User: What surface does this 86-residue minibinder cover on its target, an MBL fold metallo-hydrolase from Streptomyces?

Target: GDLTLEGHTFELKGGPAGLPDRHYLWQAESRALLGGVLLFQQEHVWVADTPTPDDRAAWIDLLDEMAALAPELVVPGHRLPGTAADASAITATRAYLTAFEEELGKAADGAALTEALVKRYPDNGMLIAAQIGAKVAKGEMKWG

Starting binder: SSSKSKSLSELLDVLPDSKDPNAYALAFLGGIAELSGGPGFPFSKKAVKSVYKLMVKEIEKILKSNIPEEVKEEYRKLKEEVEKKL

Computed backbone of the complex, before any changes:
Amino acid sequence: GDLTLEGHTFELKGGPAGLPDRHYLWQAESRALLGGVLLFQQEHVWVADTPTPDDRAAWIDLLDEMAALAPELVVPGHRLPGTAADASAITATRAYLTAFEEELGKAADGAALTEALVKRYPDNGMLIAAQIGAKVAKGEMKWG
Amino acid sequence: SSSKSKSLSELLDVLPDSKDPNAYALAFLGGIAELSGGPGFPFSKKAVKSVYKLMVKEIEKILKSNIPEEVKEEYRKLKEEVEKKL
């Protein structure tokens, strides 16, 4: 449904069958997208809550939906301070999830996956997200 | 104004339930705060201050949860940054 704050309307979008509790806000007038927990920029992506390949594939589909809106302002819920508020957060999150799947298929365990993610993203913040996400994806830890 | 806008608490009430409702709330509040005062989002100073106060409350709830201490430390850093805006 729609939300209104001081005369500005935000559309609640997302929540597909594969990720029914994952939403973002779209403000069509300014072409602004508020990514909530779906967008990360210059931080390791929190994937512990999407522990299966199917969950993460659904996340990528949702990112493609966001990109198709051609937003001009994009605010990730998680980012390193000083990063831009533009569509690059969508592409960065998508690229990270793609890299995560690639390294997941190669890594023997969570420690190896963490090492691979850090090598690909040596400047990303929130290392704990990579560490926990890798362990959960390898079945070494449960999250939730 | 003649038309009532939803309060920021009311905005949070329309978000669906999730595994991490406080993290969802915090992320959307942060997004609204980031856009405030910029092109297309001339929210009042009162509304922006309310957003920051709600962010602190959501972070405090997250800090009481049963998550690893290393994750809590990141939220404490965020809380300090938000409190500087109050």

Expert: It covers a largely hydrophobic patch of strands, including target Leu5, Phe10, Leu25, Leu34 and Val75, bordered by loops carrying Glu6, Asp21, Arg22 and Arg79. The binder's first helix and the following loop supply most contacts. All structures and outcomes here are computed rather than measured, with binding changes reflecting how a structure prediction model rates each variant's interface.

User: Binder Tyr24 hydrogen-bonds to target Arg22 and the Asp21 backbone, while Gly30 has no lasting contact. With Y24L and G30F, which way would binding move?

Expert: Probably nowhere; the prediction stays flat. The pose shifts, Leu24 only grazes target Asp21 and His23, and Phe30 finds no partner. The tyrosine's hydrogen bonds seem dispensable. The starting design remains the current lead.

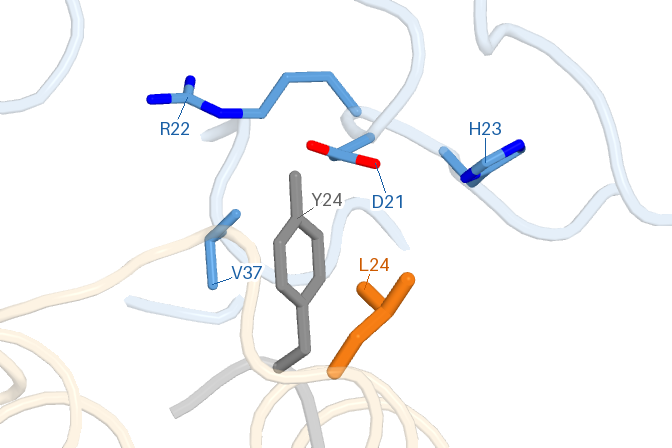
Y24L near target Asp21, Arg22, His23 and Val37, with the old side chain gray, the new one orange and target residues blue. Throughout, dashed lines are the polar contacts of just the one model drawn; a bond that most other predictions lack is treated as absent in the text.

User: Binder Glu34 forms a salt bridge with target Arg79, and Phe43 rests against target Leu5, Glu6, His8 and Phe10. Is E34R with F43M better, worse or equivalent?

Expert: A worse binder is predicted, with no reliable placement. Arginine may repel Arg79, and methionine may fit less well than a ring, but their effects cannot be separated.

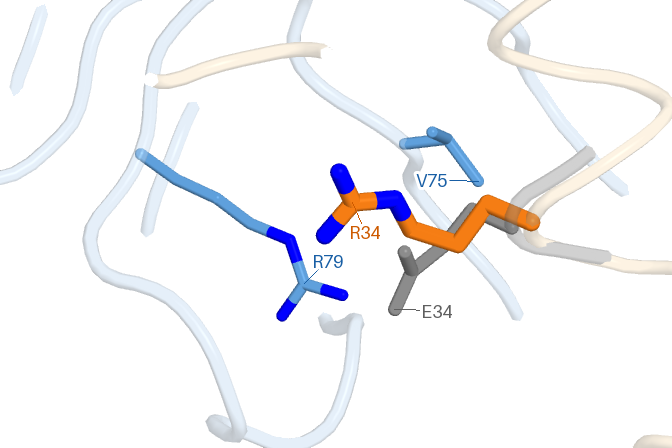
E34R beside target Val75 and Arg79.

User: Should D20H with F41W be avoided? Binder Asp20 has no stable contact, while Phe41 meets target Phe10, Gln27, Ser30 and Ala32.

Expert: Not necessarily; the pair is predicted to be neutral, and is not kept. Trp41 retains those partners except Ala32, suggesting a larger ring fits but adds nothing.

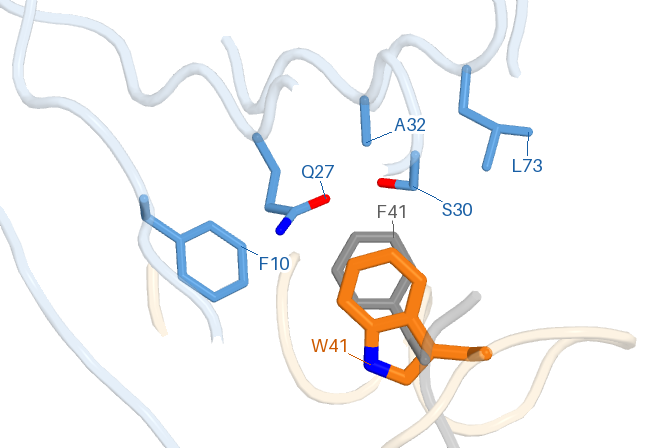
F41W among target Phe10, Gln27, Ser30 and Ala32.

User: Binder Ala23, in the first helix, makes no steady contact. Is A23V an improvement?

Expert: No, it is modelled as on par, so the current lead stands. Val23 is equally unengaged. In a shifted pose, binder Ser9 and Asp13 hydrogen-bond to the target's Arg79 backbone and His78, without evident benefit.

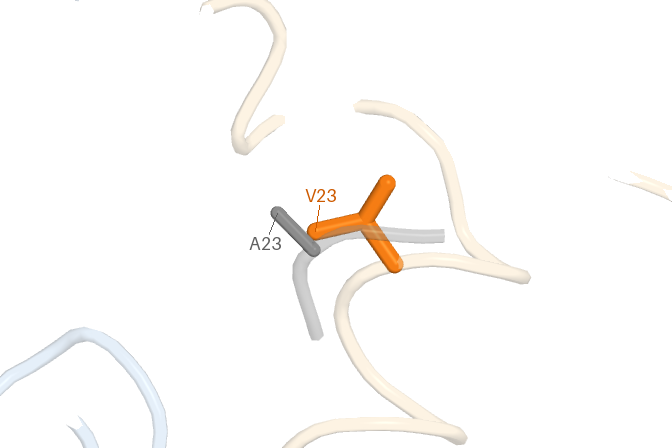
A23V on the binder.

User: Binder Gly31 grazes target Leu34 and Val75, and binder Tyr75 has no regular partner. Is G31A with Y75M worse?

Expert: No, predicted binding is comparable, and neither edit stays. Ala31 settles against both target residues, but the pose shifts and binder Leu35 loses target Leu34, so gains and losses may cancel.

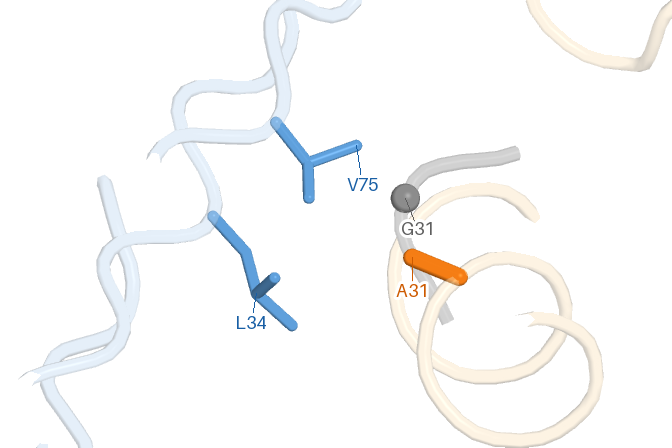
G31A beside target Leu34 and Val75.

User: Neither binder Pro68, in a loop, nor Glu74, in the third helix, steadily touches the target. Might P68L with E74D bind more poorly?

Expert: Yes, poorer binding is expected. The pose is too uncertain for contacts to explain it. Losing a rigid proline or placing aspartate in a helix might unsettle the binder.

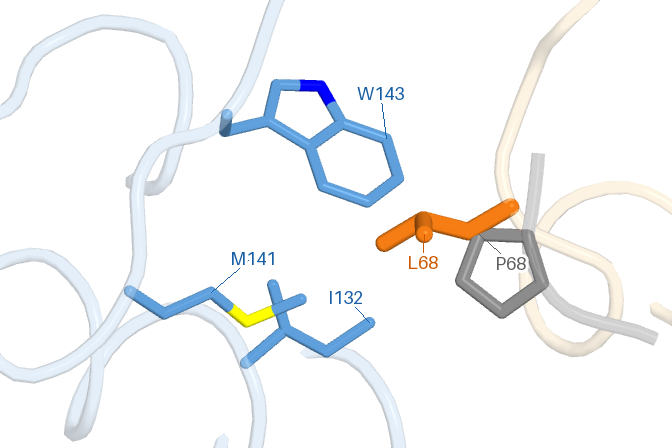
P68L laid onto the earlier pose, near target Ile132, Met141 and Trp143.

User: Binder Pro39, at the first helix's end, just brushes target Leu73. Where would P39Y take binding?

Expert: Upward, the model predicts, making this the current lead. The pose shifts, and Tyr39 lies against target Leu73, Val75 and Ala85 while hydrogen-bonding to the Thr83 backbone. Its ring probably covers hydrophobic surface that proline cannot reach.

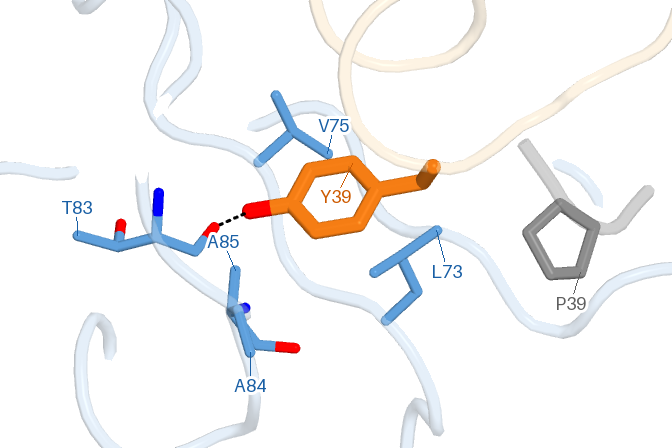
P39Y near target Leu73, Val75, Thr83 and Ala85, with the old binder laid onto the new pose.

User: Binder Pro42 now skims target Glu6 and His8, and Glu74 touches target Met126. How does P42E with E74R rate?

Expert: Worse, by prediction. The pose shifts, Arg74 forms a salt bridge with target Glu43, and Glu42 only grazes target Glu6. Like charges there, or a looser loop, may outweigh the new bridge.

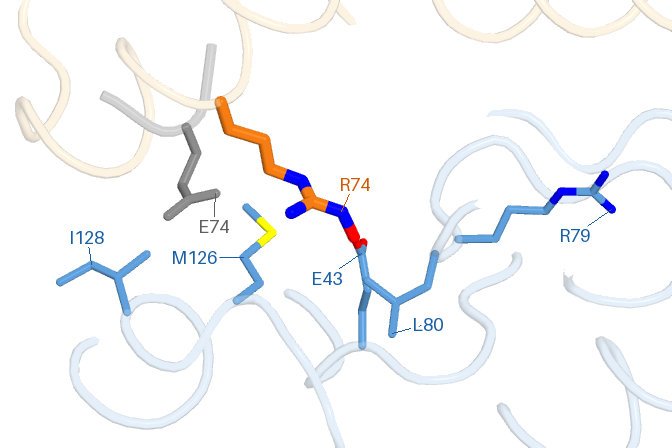
E74R near target Glu43, Arg79, Met126 and Ile128.

User: Binder Phe41 sits against target His8, Phe10 and Gln27, while Met55, in the second helix, lacks a partner. Should F41L with M55I be avoided?

Expert: Yes, predicted binding drops sharply. Leu41 keeps the same neighbours and Ile55 gains none, so contacts alone do not explain it. The site may prefer a flat ring, or the branched isoleucine may disturb its helix.

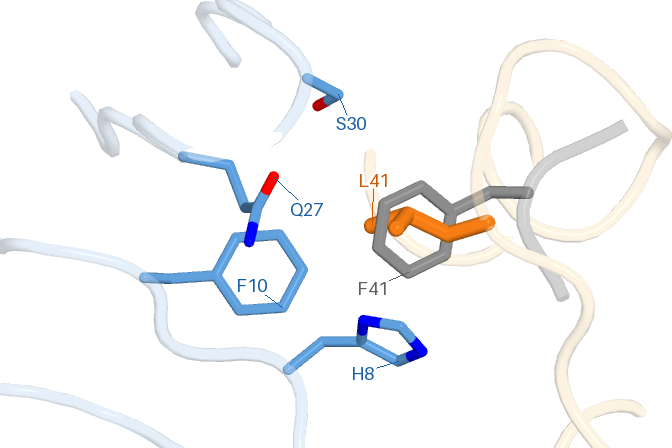
F41L among target His8, Phe10, Gln27 and Ser30.

User: Binder Gly30 is unengaged, and Tyr39 contacts target Leu73, Val75, Thr83 and Ala85. Does G30A with Y39I improve on the current lead?

Expert: No, it is a predicted step backward. Ile39 keeps only Leu73, and Ala30 scarcely reaches target Gly77. Losing tyrosine's reach and hydrogen bond is a plausible cause.

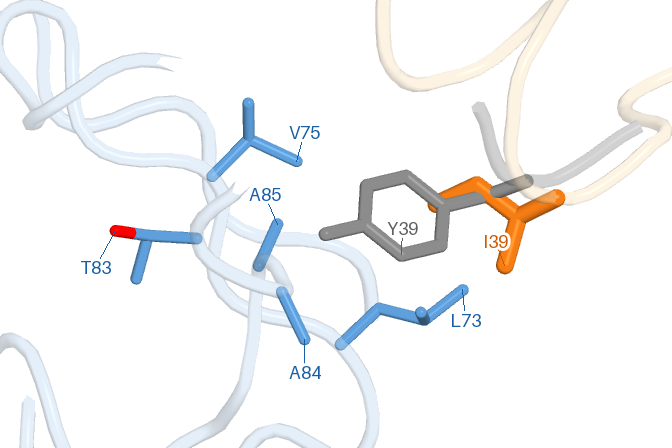
Y39I near target Leu73, Val75, Thr83 and Ala85.

User: Binder Leu26 has no lasting contact, while Phe28 nestles against target His23, Tyr24, Leu25 and Gly36. Is L26F with F28Y worse?

Expert: Yes, it is computed to be worse. Tyr28 hydrogen-bonds to the target's His23 backbone but loses its Tyr24 and Leu25, and Phe26 grazes target Gly77 and Leu80. The hydroxyl may pull the ring from its seat, though Phe26 could contribute.

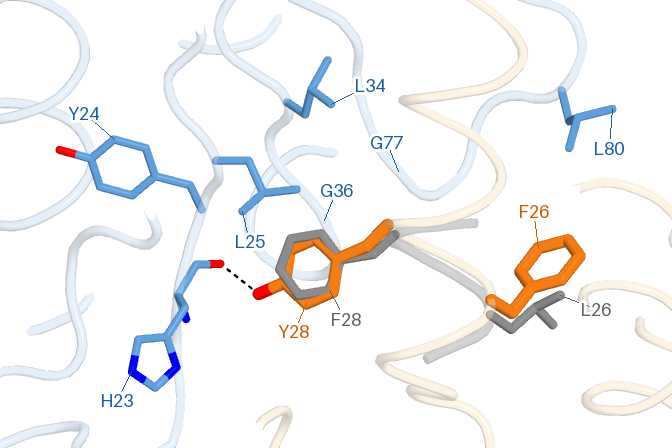
F28Y and L26F near target His23, Tyr24, Leu25, Gly36, Gly77 and Leu80.

User: Might F41Y with M55I bind more poorly? Again, Phe41 meets target His8, Phe10 and Gln27, and Met55 has no partner.

Expert: Yes, weaker binding is expected. Tyr41 hydrogen-bonds to target His8 and Gln27 but leaves Phe10. Since tryptophan is tolerated, an aromatic without a hydroxyl may suit best. However, this variant and the leucine one share M55I, which could hurt both.

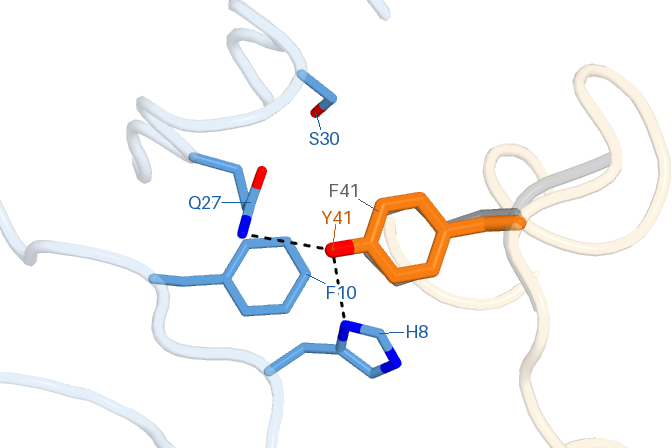
F41Y among target His8, Phe10, Gln27 and Ser30.

User: Binder Leu12 has no steady contact, and Ala23 now brushes target Val37. If the current lead acquires L12K and A23K, where does binding go?

Expert: Most likely upward, by prediction, and both edits carry forward. Lys23 leans on Val37 and forms a salt bridge with target Asp49, while Lys12 stays unengaged. The bridge may help, as may new hydrogen bonds from binder Ser5 and Lys6 to target Thr4 and Asp2.

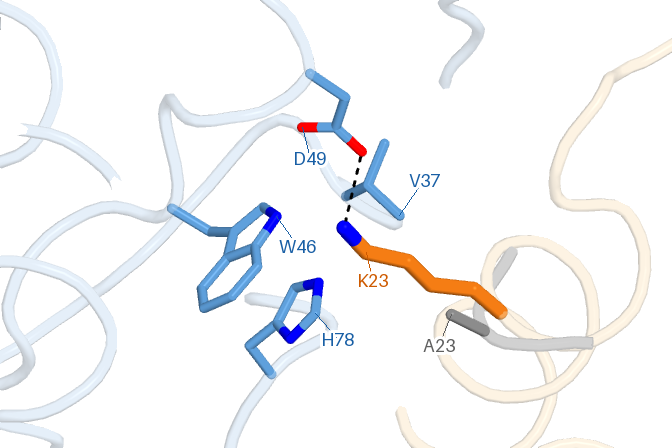
A23K near target Val37, Trp46, Asp49 and His78.

User: Binder Asp17 grazes target Asp21, and Gly38 has no regular partner. Is D17L with G38E better, worse or equivalent?

Expert: Worse in the model, although neither position changes its contacts. The cause may be indirect: binder Ser5 loses target Thr4, Ala27 loses target Val37, and Tyr39 switches a hydrogen bond from target Ala85 to Arg79.

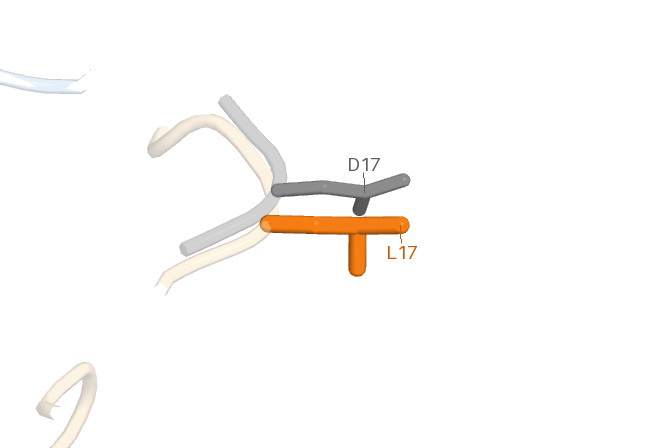
D17L on the binder.

User: Binder Leu15 skims target Leu12, and binder Tyr24 hydrogen-bonds to target Asp21 and Arg22 and touches Val37. Should L15I with Y24E be avoided?

Expert: No, the pair boosts predicted binding and joins the current lead. Both new residues rest against target His23, and Glu24 hydrogen-bonds to its side chain and backbone while keeping Val37. A closer hold on this histidine probably helps, though neither edit is isolated.

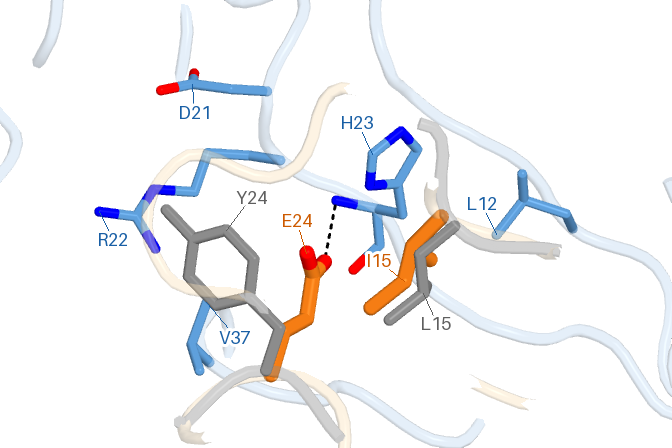
Y24E and L15I near target Leu12, Asp21, Arg22, His23 and Val37.

User: Binder Lys6 pairs backbone to backbone with target Asp2 and Thr4, and Val51 brushes target Leu5. Is K6R with V51Q an improvement?

Expert: No, the prediction is a step backward. Arg6 touches target Leu3 and keeps the Thr4 bond but loses Asp2, and Gln51 has no stable contact. Reduced backbone pairing or the more polar residue at 51 may be responsible.

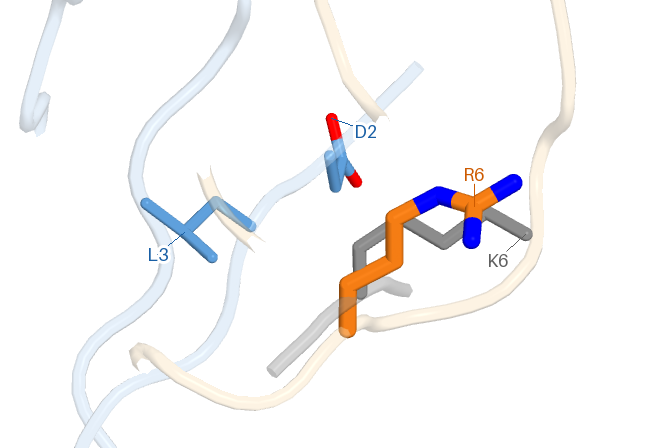
K6R beside target Asp2 and Leu3.

User: Binder Lys23 now only grazes target Val37, Trp46, Asp49 and Trp143. Is K23H worse?

Expert: No, they are comparable in the model, and lysine stays. The histidine brushes only Val37. With the salt bridge already absent in the current lead, there may be little to lose.

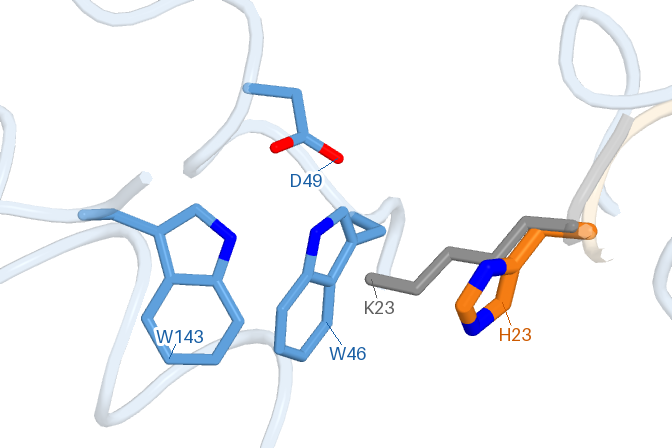
K23H near target Trp46, Asp49 and Trp143.

User: Binder Ser18 lightly touches target Asp21, and Gly38 remains unengaged. Might S18A with G38E bind more poorly?

Expert: No, better binding is expected, and both edits are kept. Ala18 grazes target Asp21 and His23, and Glu38 has no steady partner. Nearby, binder Ile15 gains target Leu12, and Lys19 hydrogen-bonds to the backbones of target Asp21 and Asp49, suggesting a better seated loop. G38E appears in both a losing and a winning variant, so its role is unclear.

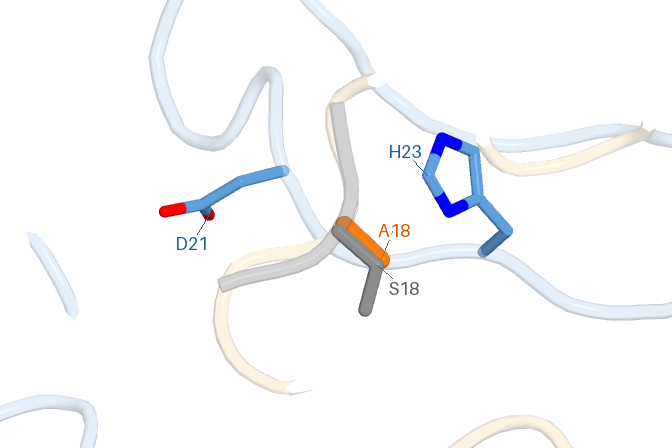
S18A beside target Asp21 and His23.

User: Which design is best overall?

Expert: That variant, which is predicted to bind far better than the start, with a confidently modelled interface. It carries L12K, L15I, S18A, A23K, Y24E, G38E and P39Y.

Final binder: SSSKSKSLSELKDVIPDAKDPNKEALAFLGGIAELSGEYGFPFSKKAVKSVYKLMVKEIEKILKSNIPEEVKEEYRKLKEEVEKKL

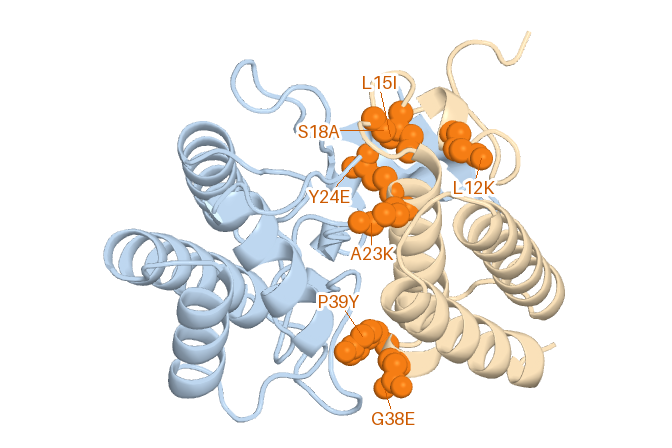
The final complex, with the target pale blue, the binder pale orange and side chains that differ from the start as orange spheres.

User: What does this target want from a binder?

Expert: The predictions favor aromatic and hydrophobic side chains over its strands: binder Phe28 against target Leu25 and Leu34, binder Leu35 and Phe43 against target Phe10, and binder Phe41 beside target His8 and Gln27. Tyrosine at 39, reaching target Leu73 and Ala85, is the only gain traced to a single edit.

Around that core, they favor matched polar partners: binder Glu24 with target His23, Glu34 with target Arg79, and perhaps Lys23 with target Asp49, although histidine does about as well. Backbone hydrogen bonds from binder Lys6 and Lys19 appear to secure the segment before the first helix.

They disfavor a positive charge at 34, nonaromatic replacements at 39, 41 or 43, hydroxyls on the rings at 28 or 41, and an acid at 42 near target Glu6. Each of these warnings comes from paired edits, so each remains tentative.